# Side-chain replacements in a minibinder against an acetyltransferase domain

An arginine on a β-strand, flanked by loops bearing both acidic and nonpolar side chains, was the landmark of this site. The target was a maltose/galactoside acetyltransferase domain-containing protein from leotiomyceta, possibly a single domain of it, and the binder was a 71-residue helical minibinder. Nothing here was measured: all structures and binding outcomes are computed predictions.

Target sequence: MALSENKQRMLRGELYHAFTPELIAERDRCAQALKRYNSASAGEVSRRRQVELWRDVLGDKTPLPPQKDTQEEDDRLFASEPIILTPIVIDYGTNVRVASGAFINFNCTILDTCLVTIGARTLIGPNVSLYSGTHPLDPELRNGTQGPEMGKEIHVGEDCWIGGNVVVLPGVRLGRGCVVGAGSVVTKDVPDFHVAAGNPARVIRRIETRMDPEQSRTSEEAQKEGAEKAMGEMKEAN

Starting binder: MSREEAEEFLRFLAERFEIAFSPRTFDRAAEAAADPEEFEEKLERGDFIGFTRSQVLSNMEEFLEELAEER

Folding the sequences together gives this model.
């Protein structure tokens, strides 16, 4: 069926109303899928079953590959699937994407009013909150549960490390390979391969790594910069 | 694939998973999918706008079959 105008506004990050029967039913669907997912214990259900339940949370109906003869072979089919520790709370489920090799620790909260993506091999600490949903600042417009709401996408890049108790606000993009210190409130983008921390989070320093294309320079460029740095240090020592 | 086919694939994913992309996200993803080298790299790394490699490949296969039937 075609999406309602209200839901289309929600997904586009425009003002919409969250307490319509349609959106209540969608959140109820996600809540029931999460109840099943969060009730499943690691070690009590197969890896295949964990993946099935997780895809139910996302509303992903893509069939899983055929079951293999042994549990060991079957588990290997899902080696790259993200590992998401329970409990987890998600508003809609359908607007969350978690890429290969990602790990999400306990008690994550995702308000997926708009798209929330978590990149490959990213490590998310416990009690992290990703809030793509927000409300108008004007209290007259906000008007409790009767007024409109809106959202902005959140994108967490690949190879990140997000510390425990981090809050990420609407519209934030966390760059590839970044690190966010525990307890931070991230209000602005963090560039690739940088450390940010605090409330509000501030960029502290660049992470030195061969993974960063801008740091993987030619030998000639590296030699030139080394010589210039040495000259600067000599001048300061004088 | 061509830039136009990449955009059609993204619309296919959006409809199937009931999501919407911001214009910025849509443009960046379409550009990546239309560049064969970049697309292969993202598939090898298991990350295309939060979709796993298996999700991308299975949905791409179905998309291409539907496209061939319309032509």
């Amino acid at each position: 069926m075609a999406l309602s105008e209200n839901k289309q506004r929600m997904l586009r990050g425009e003002l919409y109303h969250a307490f319509t029967p349609e959106l209540i039913a969608e959140r109820d669907r996600c809540a029931q899928a999460l109840k099943r997912y969060n009730s499943a214990s690691a070690g009590e259900v197969s890896r295949r079953r964990q993946v099935e339940l997780w895809r139910d949370v996302l509303g992903d109906k893509t069939p899983l590959p055929p079951q293999k003869d042994t549990q060991e072979e079957d588990d290997r089919l899902f080696a790259s699937e993200p590992i998401i520790l329970t409990p987890i709370v998600i508003d809609y489920g359908t607007n969350v994407r978690v890429a290969s090799g990602a790990f999400i620790n306990f008690n994550c909260t995702i308000l997926d009013t708009c798209l929330v993506t978590i990149g490959a091999r990213t490590l998310i600490g416990p009690n992290v909150s990703l809030y793509s949903g927000t409300h108008p600042l004007d209290p007259e417009l906000r008007n409790g549960t009767q007024g409109p709401e809106m959202g902005k996408e959140i994108h967490v890049g690949e190879d990140c490390w997000i510390g425990g108790n981090v809050v990420v606000l609407p519209g934030v993009r966390l760059g590839r390979g970044c690190v966010v210190g525990a307890g931070s409130v991230v209000t602005k983008d963090v560039p690739d391969f940088h450390v940010a921390a605090g409330n509000p989070a501030r960029v502290i320093r660049r992470i030195e790594t061969r993974m960063d294309p801008e740091q993987s320079r030619t030998s000639e460029e590296a030699q030139k910069e080394g010589a210039e740095k040495a000259m600067g240090e000599m001048k300061e020592a004088n | 694939m061509s830039r136009e086919e990449a955009e059609e694939f993204l619309r296919f994913l959006a409809e199937r998973f009931e999501i919407a992309f911001s214009p910025r996200t849509f443009d960046r993803a379409a550009e990546a999918a239309a560049d064969p080298e970049e697309f292969e790299e993202k598939l090898e790394r298991g990350d295309f706008i939060g979709f796993t490699r298996s999700q991308v490949l299975s949905n791409m296969e179905e998309f291409l079959e539907e496209l061939a039937e319309e032509r």

That arginine, target R97, lay against binder F17 and F51. The binder loop after helix 3 made backbone hydrogen bonds to target V98 and S100, while helix 2 faced target E153, H155 and R173. Each variant was built on the incumbent, the best design so far, and compared with it.

## F to M at position 17, I to F at position 49

Binder F17, in helix 1, packed against target D60 and R97, and loop residue I49 grazed target R97 and T117. Computed binding went down sharply, and the variant had no reliable bound structure. Losing a flat ring beside the arginine or adding bulk to the loop could each have been responsible.

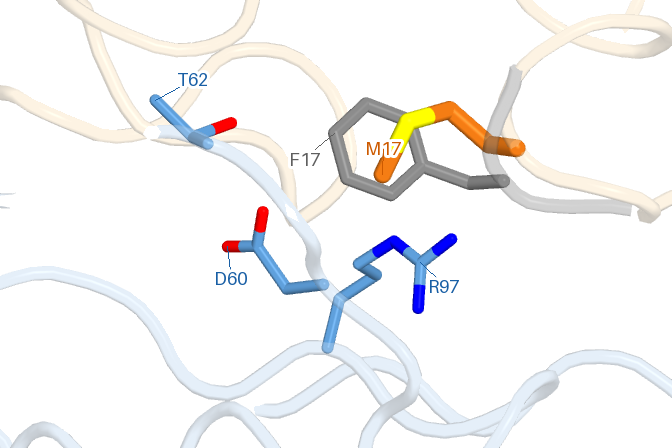
F to M at position 17 near target D60, T62 and R97, with the old side chain gray, the new one orange and target residues blue. Throughout, dashed lines are the polar contacts of just the one model drawn; the text counts only contacts that most of the models share.

## F to S at position 17, A to K at position 20

This variant removed the ring that lay on target D60 and R97, and also replaced binder A20, a loop residue resting on target L11. The predicted loss was large, with no dependable placement on the target. Both replacements traded nonpolar surface for polar groups, which plausibly weakened the packing.

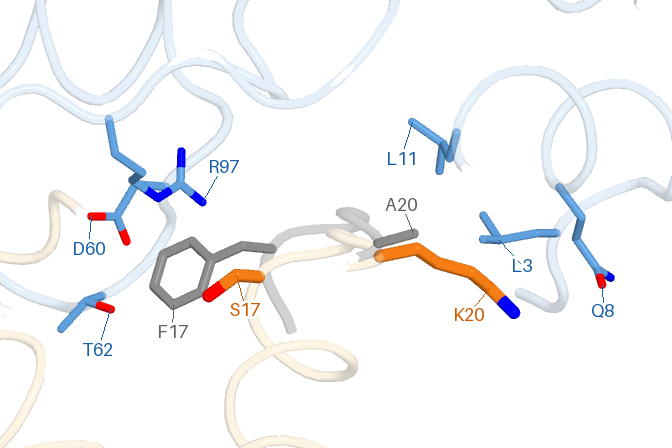
F to S at position 17 and A to K at position 20, with target L11, D60 and R97.

## R to L at position 53

Binder R53, in helix 4, had only marginal contact with target S100. Leucine alone scored far below the incumbent and left the binding mode uncertain. So faint an original contact did not explain so large an effect.

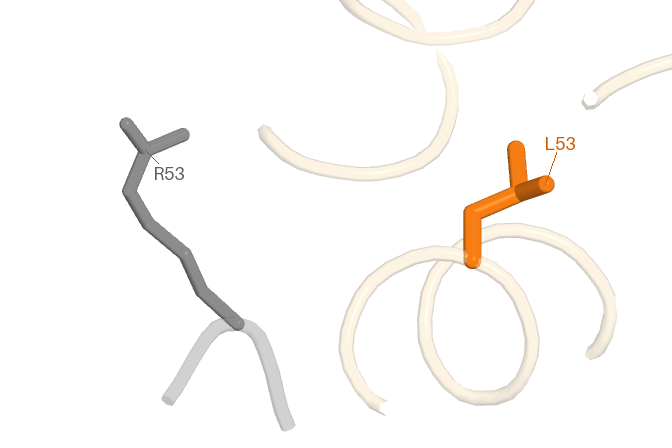
R to L at position 53, overlaid on the earlier design's pose, with no target residue near enough to draw.

## A to Y at position 20, G to L at position 50

Binder A20 sat against target L11, and G50 made a backbone hydrogen bond with target V98. The pair was predicted to be severely damaging, and no convincing complex emerged. Both replacements put large side chains where very small ones had approached the target, so crowding was a reasonable suspicion at either site.

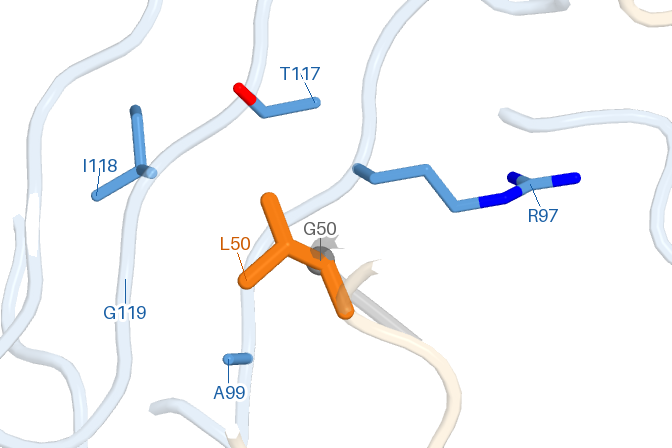
G to L at position 50, with target R97, A99, T117 and I118.

## F to T at position 17, G to V at position 50

Here the binder gave up its ring on target D60 and R97 along with the glycine bonded to target V98. Computed binding went down. T17 still touched D60 and hydrogen-bonded to R97, while V50 packed on R97 and T117 without the V98 bond. Binder R16 and E18 reached target K61, but binder F21 left target L115 and binder S22 loosened its hold on target E153. The interface seemed to have shifted, at a net cost.

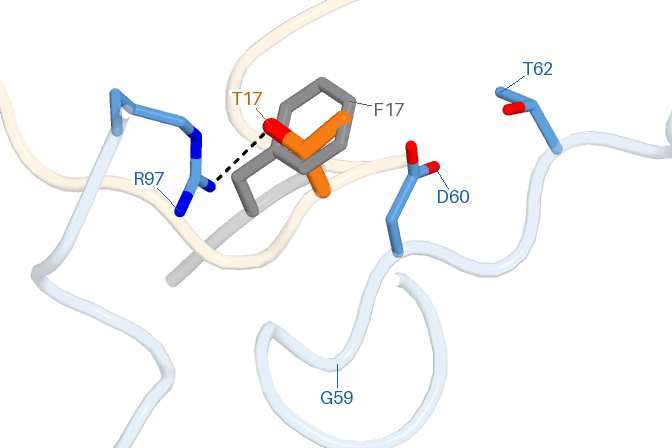
F to T at position 17, with target D60, T62 and R97.

## I to M at position 19

Binder I19, a loop residue, brushed target T94, N95 and L115. Methionine was predicted to be tolerated, scoring about level with the incumbent, and was not kept. M19 packed on L115, and binder E18 met target L3 but also approached the like-charged target E26. The extra packing may have been too small to matter, or offset by repulsion.

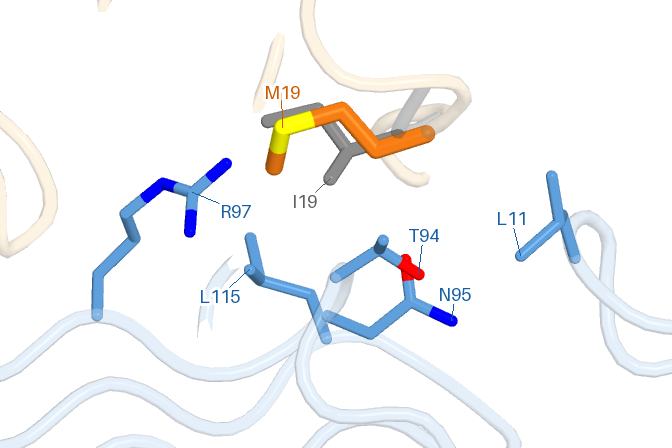
I to M at position 19, with target T94, N95 and L115.

## E to R at position 18, G to K at position 50

Binder E18 lay loosely near target K7, L11 and N95, and G50 held the backbone bond to target V98. The predicted effect was strongly negative, with no trustworthy docking. A lysine at 50 would have brought both bulk and positive charge toward target R97, although the arginine's share of the loss could not be separated.

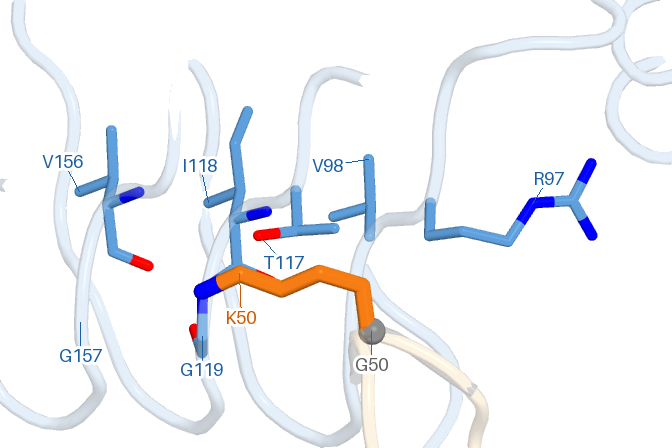
G to K at position 50, overlaid on the earlier design's pose, with target R97, V98 and T117.

## A to K at position 20, I to F at position 49

Binder A20 contacted target L11, while I49 skimmed target R97 and T117. This combination scored far below the incumbent and could not be placed with confidence. Each replacement had already appeared in a large predicted loss, but neither had been tried alone, so either or both could have been harmful.

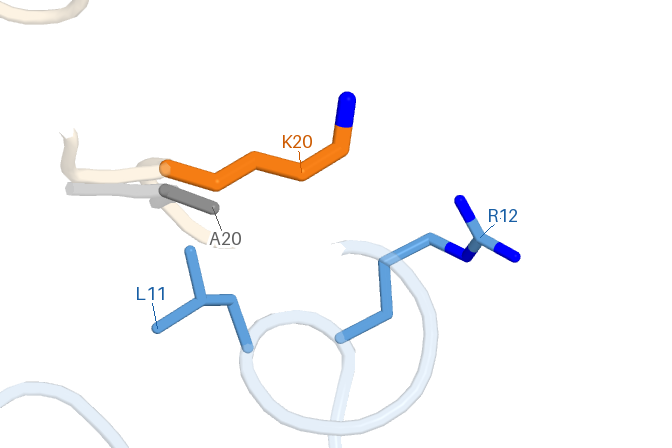
A to K at position 20, with target L11 and R12.

## E to K at position 18, R to E at position 28

Binder E18 made only glancing contacts with target K7, L11 and N95, whereas R28, in helix 2, sat close to the like-charged target R173. Computed binding went up, and the variant became the incumbent. E28 formed a salt bridge with R173, while K18 remained peripheral, near target M1, L3, L11 and N95. Turning repulsion into attraction was the likelier explanation, though the replacements were not tested separately.

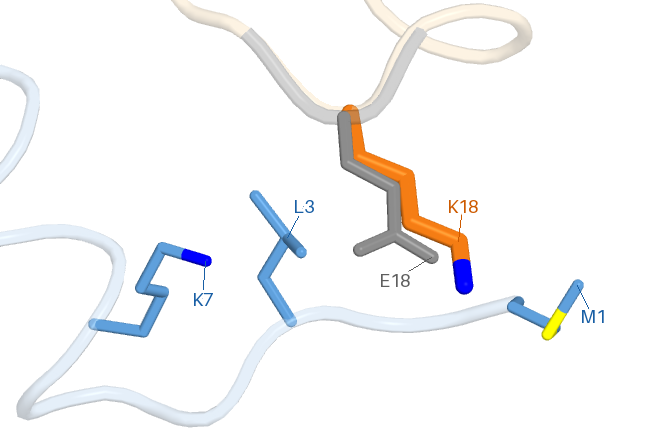
E to K at position 18, with target M1, L3 and K7.

## R to K at position 24, G to N at position 50

Binder R24 packed on target R173 despite their shared charge, and G50 now lay lightly against target R97, V98, A99 and T117. A large predicted loss followed, and the bound arrangement was unresolved. Lysine lacks the flat guanidinium group that lets arginines stack, and asparagine may have been too large for the glycine's place.

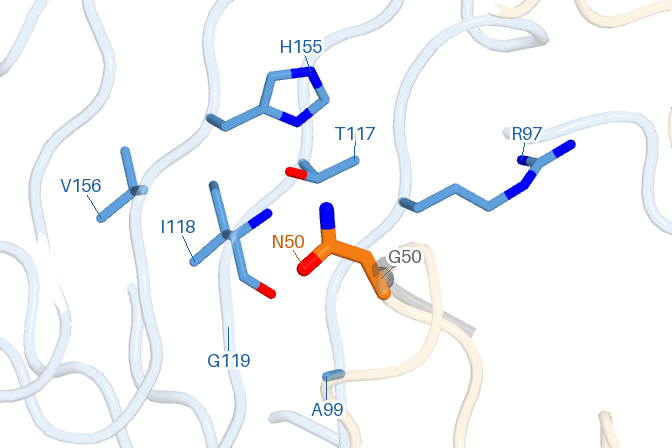
G to N at position 50, overlaid on the earlier design's pose, with target R97, A99 and T117.

## K to G at position 18, S to Q at position 54

Binder K18 had little hold on target M1, L3, L11 or N95, and S54, in helix 4, had no consistent partner. The pair was predicted to be advantageous, and both were carried forward. Q54 hydrogen-bonded to target R55 and the backbone of target P63, while G18 stayed marginal. Binder D47 and N59 also gained hydrogen bonds, to the target A120 backbone and target T62 respectively. Glutamine's longer reach probably helped, but glycine could also have relaxed its loop.

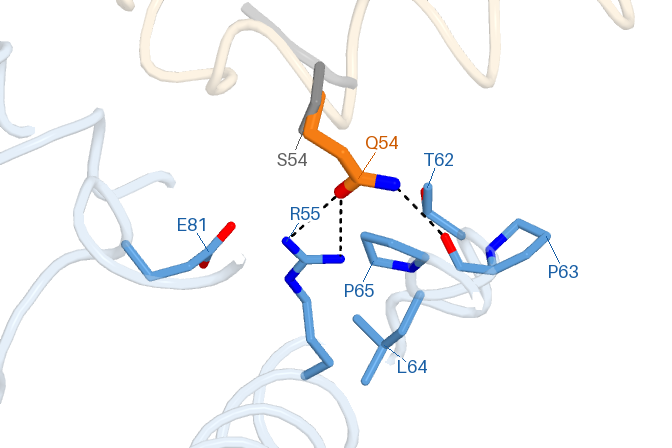
S to Q at position 54, with target R55, P63 and P65.

## I to L at position 49, S to V at position 58

Binder I49 was at the fringe of target R97 and T117, and S58, in helix 4, only just reached target T62 and P63. The result was a predicted gain and a new incumbent. V58 packed on T62 and P63, L49 was as loosely engaged as isoleucine had been, and binder S22 lost its packing on target E153. Valine's methyl groups suited the nonpolar parts of threonine and proline, a plausible but unisolated source of the gain.

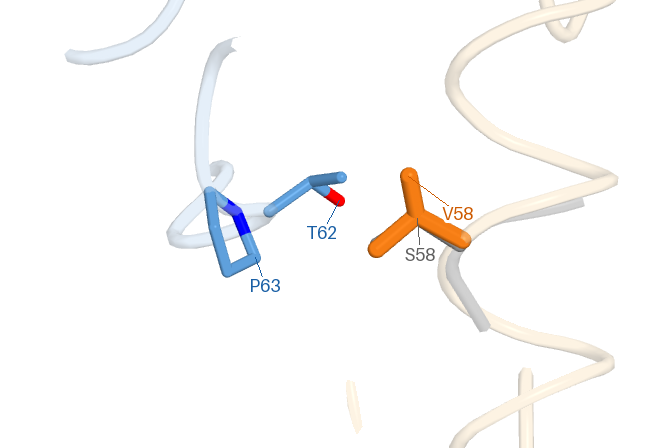
S to V at position 58, with target T62 and P63.

## D to Q at position 47, Q to N at position 55

Binder D47 packed on target A99, G119 and A120 and bonded to the A120 backbone, though near the like-charged target E158. Binder Q55 packed on target R55 and hydrogen-bonded to target D60. The variant scored below the incumbent. Both hydrogen bonds survived, but Q47 packed on E158 instead, and the shorter N55 lost R55. Binder G46 lost its bonds to target S100, as did binder Q54 to target P63. Poorer fit apparently outweighed any relief of repulsion.

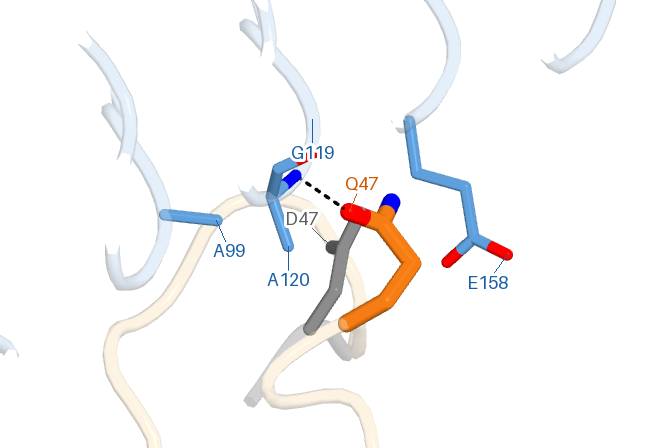
D to Q at position 47, with target A99, G119, A120 and E158.

## F to Y at position 17, L to M at position 49

Binder F17 lay on target D60 and R97, and L49 had slight contact with target R97 and T117. Computed binding went down steeply. Y17 kept D60 and hydrogen-bonded to target T62 but no longer packed on R97, while M49 stayed marginal. Binder G46, D47 and Q54 each lost hydrogen bonding to the target. The added hydroxyl may have drawn the ring away from the arginine, though methionine could also have disturbed its loop.

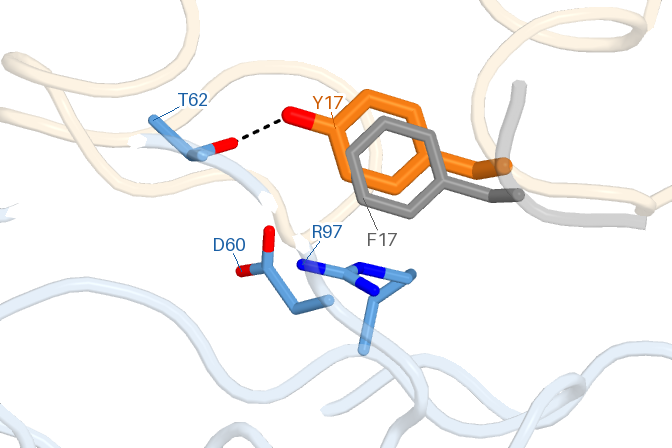
F to Y at position 17, with target D60, T62 and R97.

## R to E at position 24, D to Q at position 47

Binder R24 rested against target R173, and D47 against target A99, G119 and A120. The predicted effect was markedly negative. E24 formed no lasting contact, let alone a salt bridge. Q47 kept its A120 backbone bond and packed on target G119 and E158, but binder G46 again lost its bonds to target S100. The arginine's packing may have been worth more than its charge cost, and the repeated S100 loss cast suspicion on Q47.

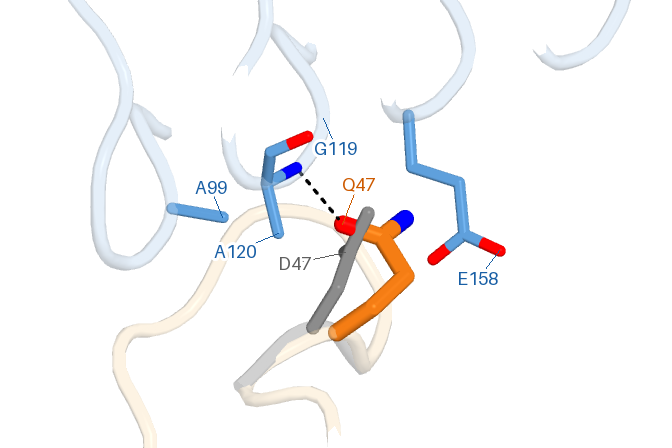
D to Q at position 47, with target A99, G119, A120 and E158.

## T to R at position 52, V to Q at position 58

Binder T52 packed on target A99, and V58 on target T62 and P63. Together the replacements gave a predicted loss. R52 made salt bridges with target D60 and E81 but came close to target R55. Q58 scarcely reached T62, and binder F17 and I19 lost their packing on target D60 and N95 respectively. The new ion pairs seemingly could not repay the lost packing and added repulsion.

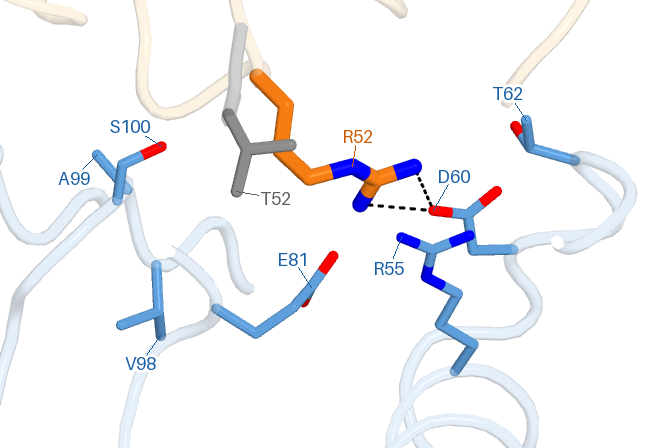
T to R at position 52, with target R55, D60, E81 and A99.

## R to K at position 45

Binder R45, in helix 3, formed a salt bridge with target E158 and a backbone hydrogen bond to target R121, amid the positive charges of R121 and R176. Lysine scored above the incumbent and replaced it. K45 kept the salt bridge and packed on E158, still near both arginines but without the R121 bond. Binder Q54 gained packing on target P65, while binder G50 and T52 lost their hold on target V98 and A99. The slimmer cation may have fitted better, although these mixed changes left the cause unclear.

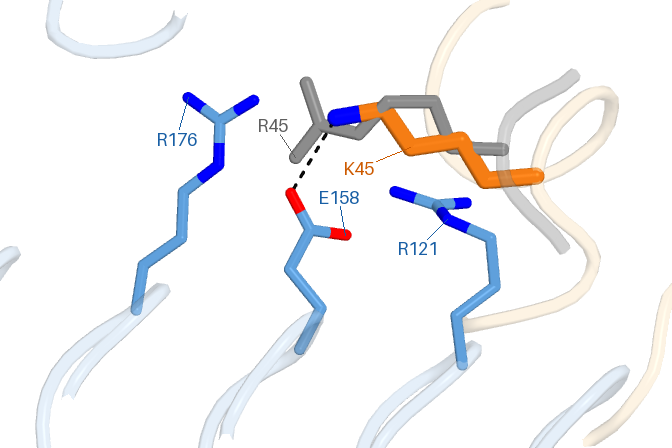
R to K at position 45, with target R121, E158 and R176.

## G to S at position 50

Binder G50 sat in light contact with target R97, V98, A99 and I118. Serine alone was predicted to be highly damaging. Yet S50 packed on R97, A99 and target T117, and hydrogen-bonded to the backbones of A99 and I118. These added contacts did not account for the loss. The loop may have needed a backbone shape or close approach that only glycine allows, consistent with the losses in every variant that changed this position.

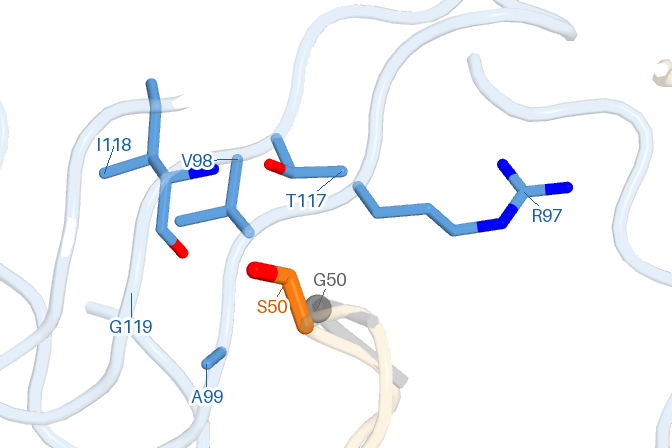
G to S at position 50, with target R97, A99, T117 and I118.

## The overall best design

The best design was the variant with K45, which also carried G18, E28, L49, Q54 and V58. Its computed binding was far above that of the starting binder, and its interface was modelled with confidence.

Final binder: MSREEAEEFLRFLAERFGIAFSPRTFDEAAEAAADPEEFEEKLEKGDFLGFTRQQVLVNMEEFLEELAEER

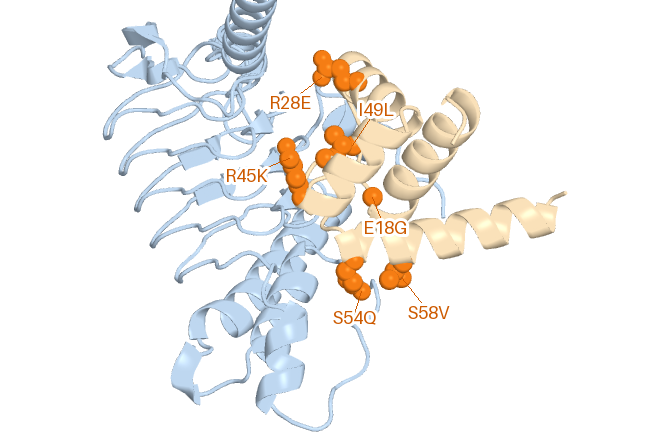
The final complex, with the target pale blue, the binder pale orange and side chains that differ from the start as orange spheres.

## What the predictions favor at this site

The predictions favored keeping binder F17 and F51 against target R97, a small A20 on target L11, and F21 on target L115. Along the target's backbone they favored the binder's compact loop: G46 bonded to target S100, D47 to target A120, and glycine at 50. Binder S22 and T25 supplied hydrogen bonds to target E153, with T25 also reaching target H155 and R173.

The preferred charges were glutamate at binder 28 and arginine at 24 beside target R173, and lysine at 45 beside target E158. On helix 4, the better designs had glutamines at 54 and 55 facing target R55, D60 and P63, and a small nonpolar valine at 58 on target T62.

The clearest things to avoid were serine at binder 50 and leucine at 53, each a large predicted loss alone. Paired replacements also argued against other side chains at 50, any tested substitute for F17, bulk at 20, phenylalanine at 49 and glutamine at 47. New hydrogen bonds or salt bridges were generally not favored when they came at the expense of existing packing.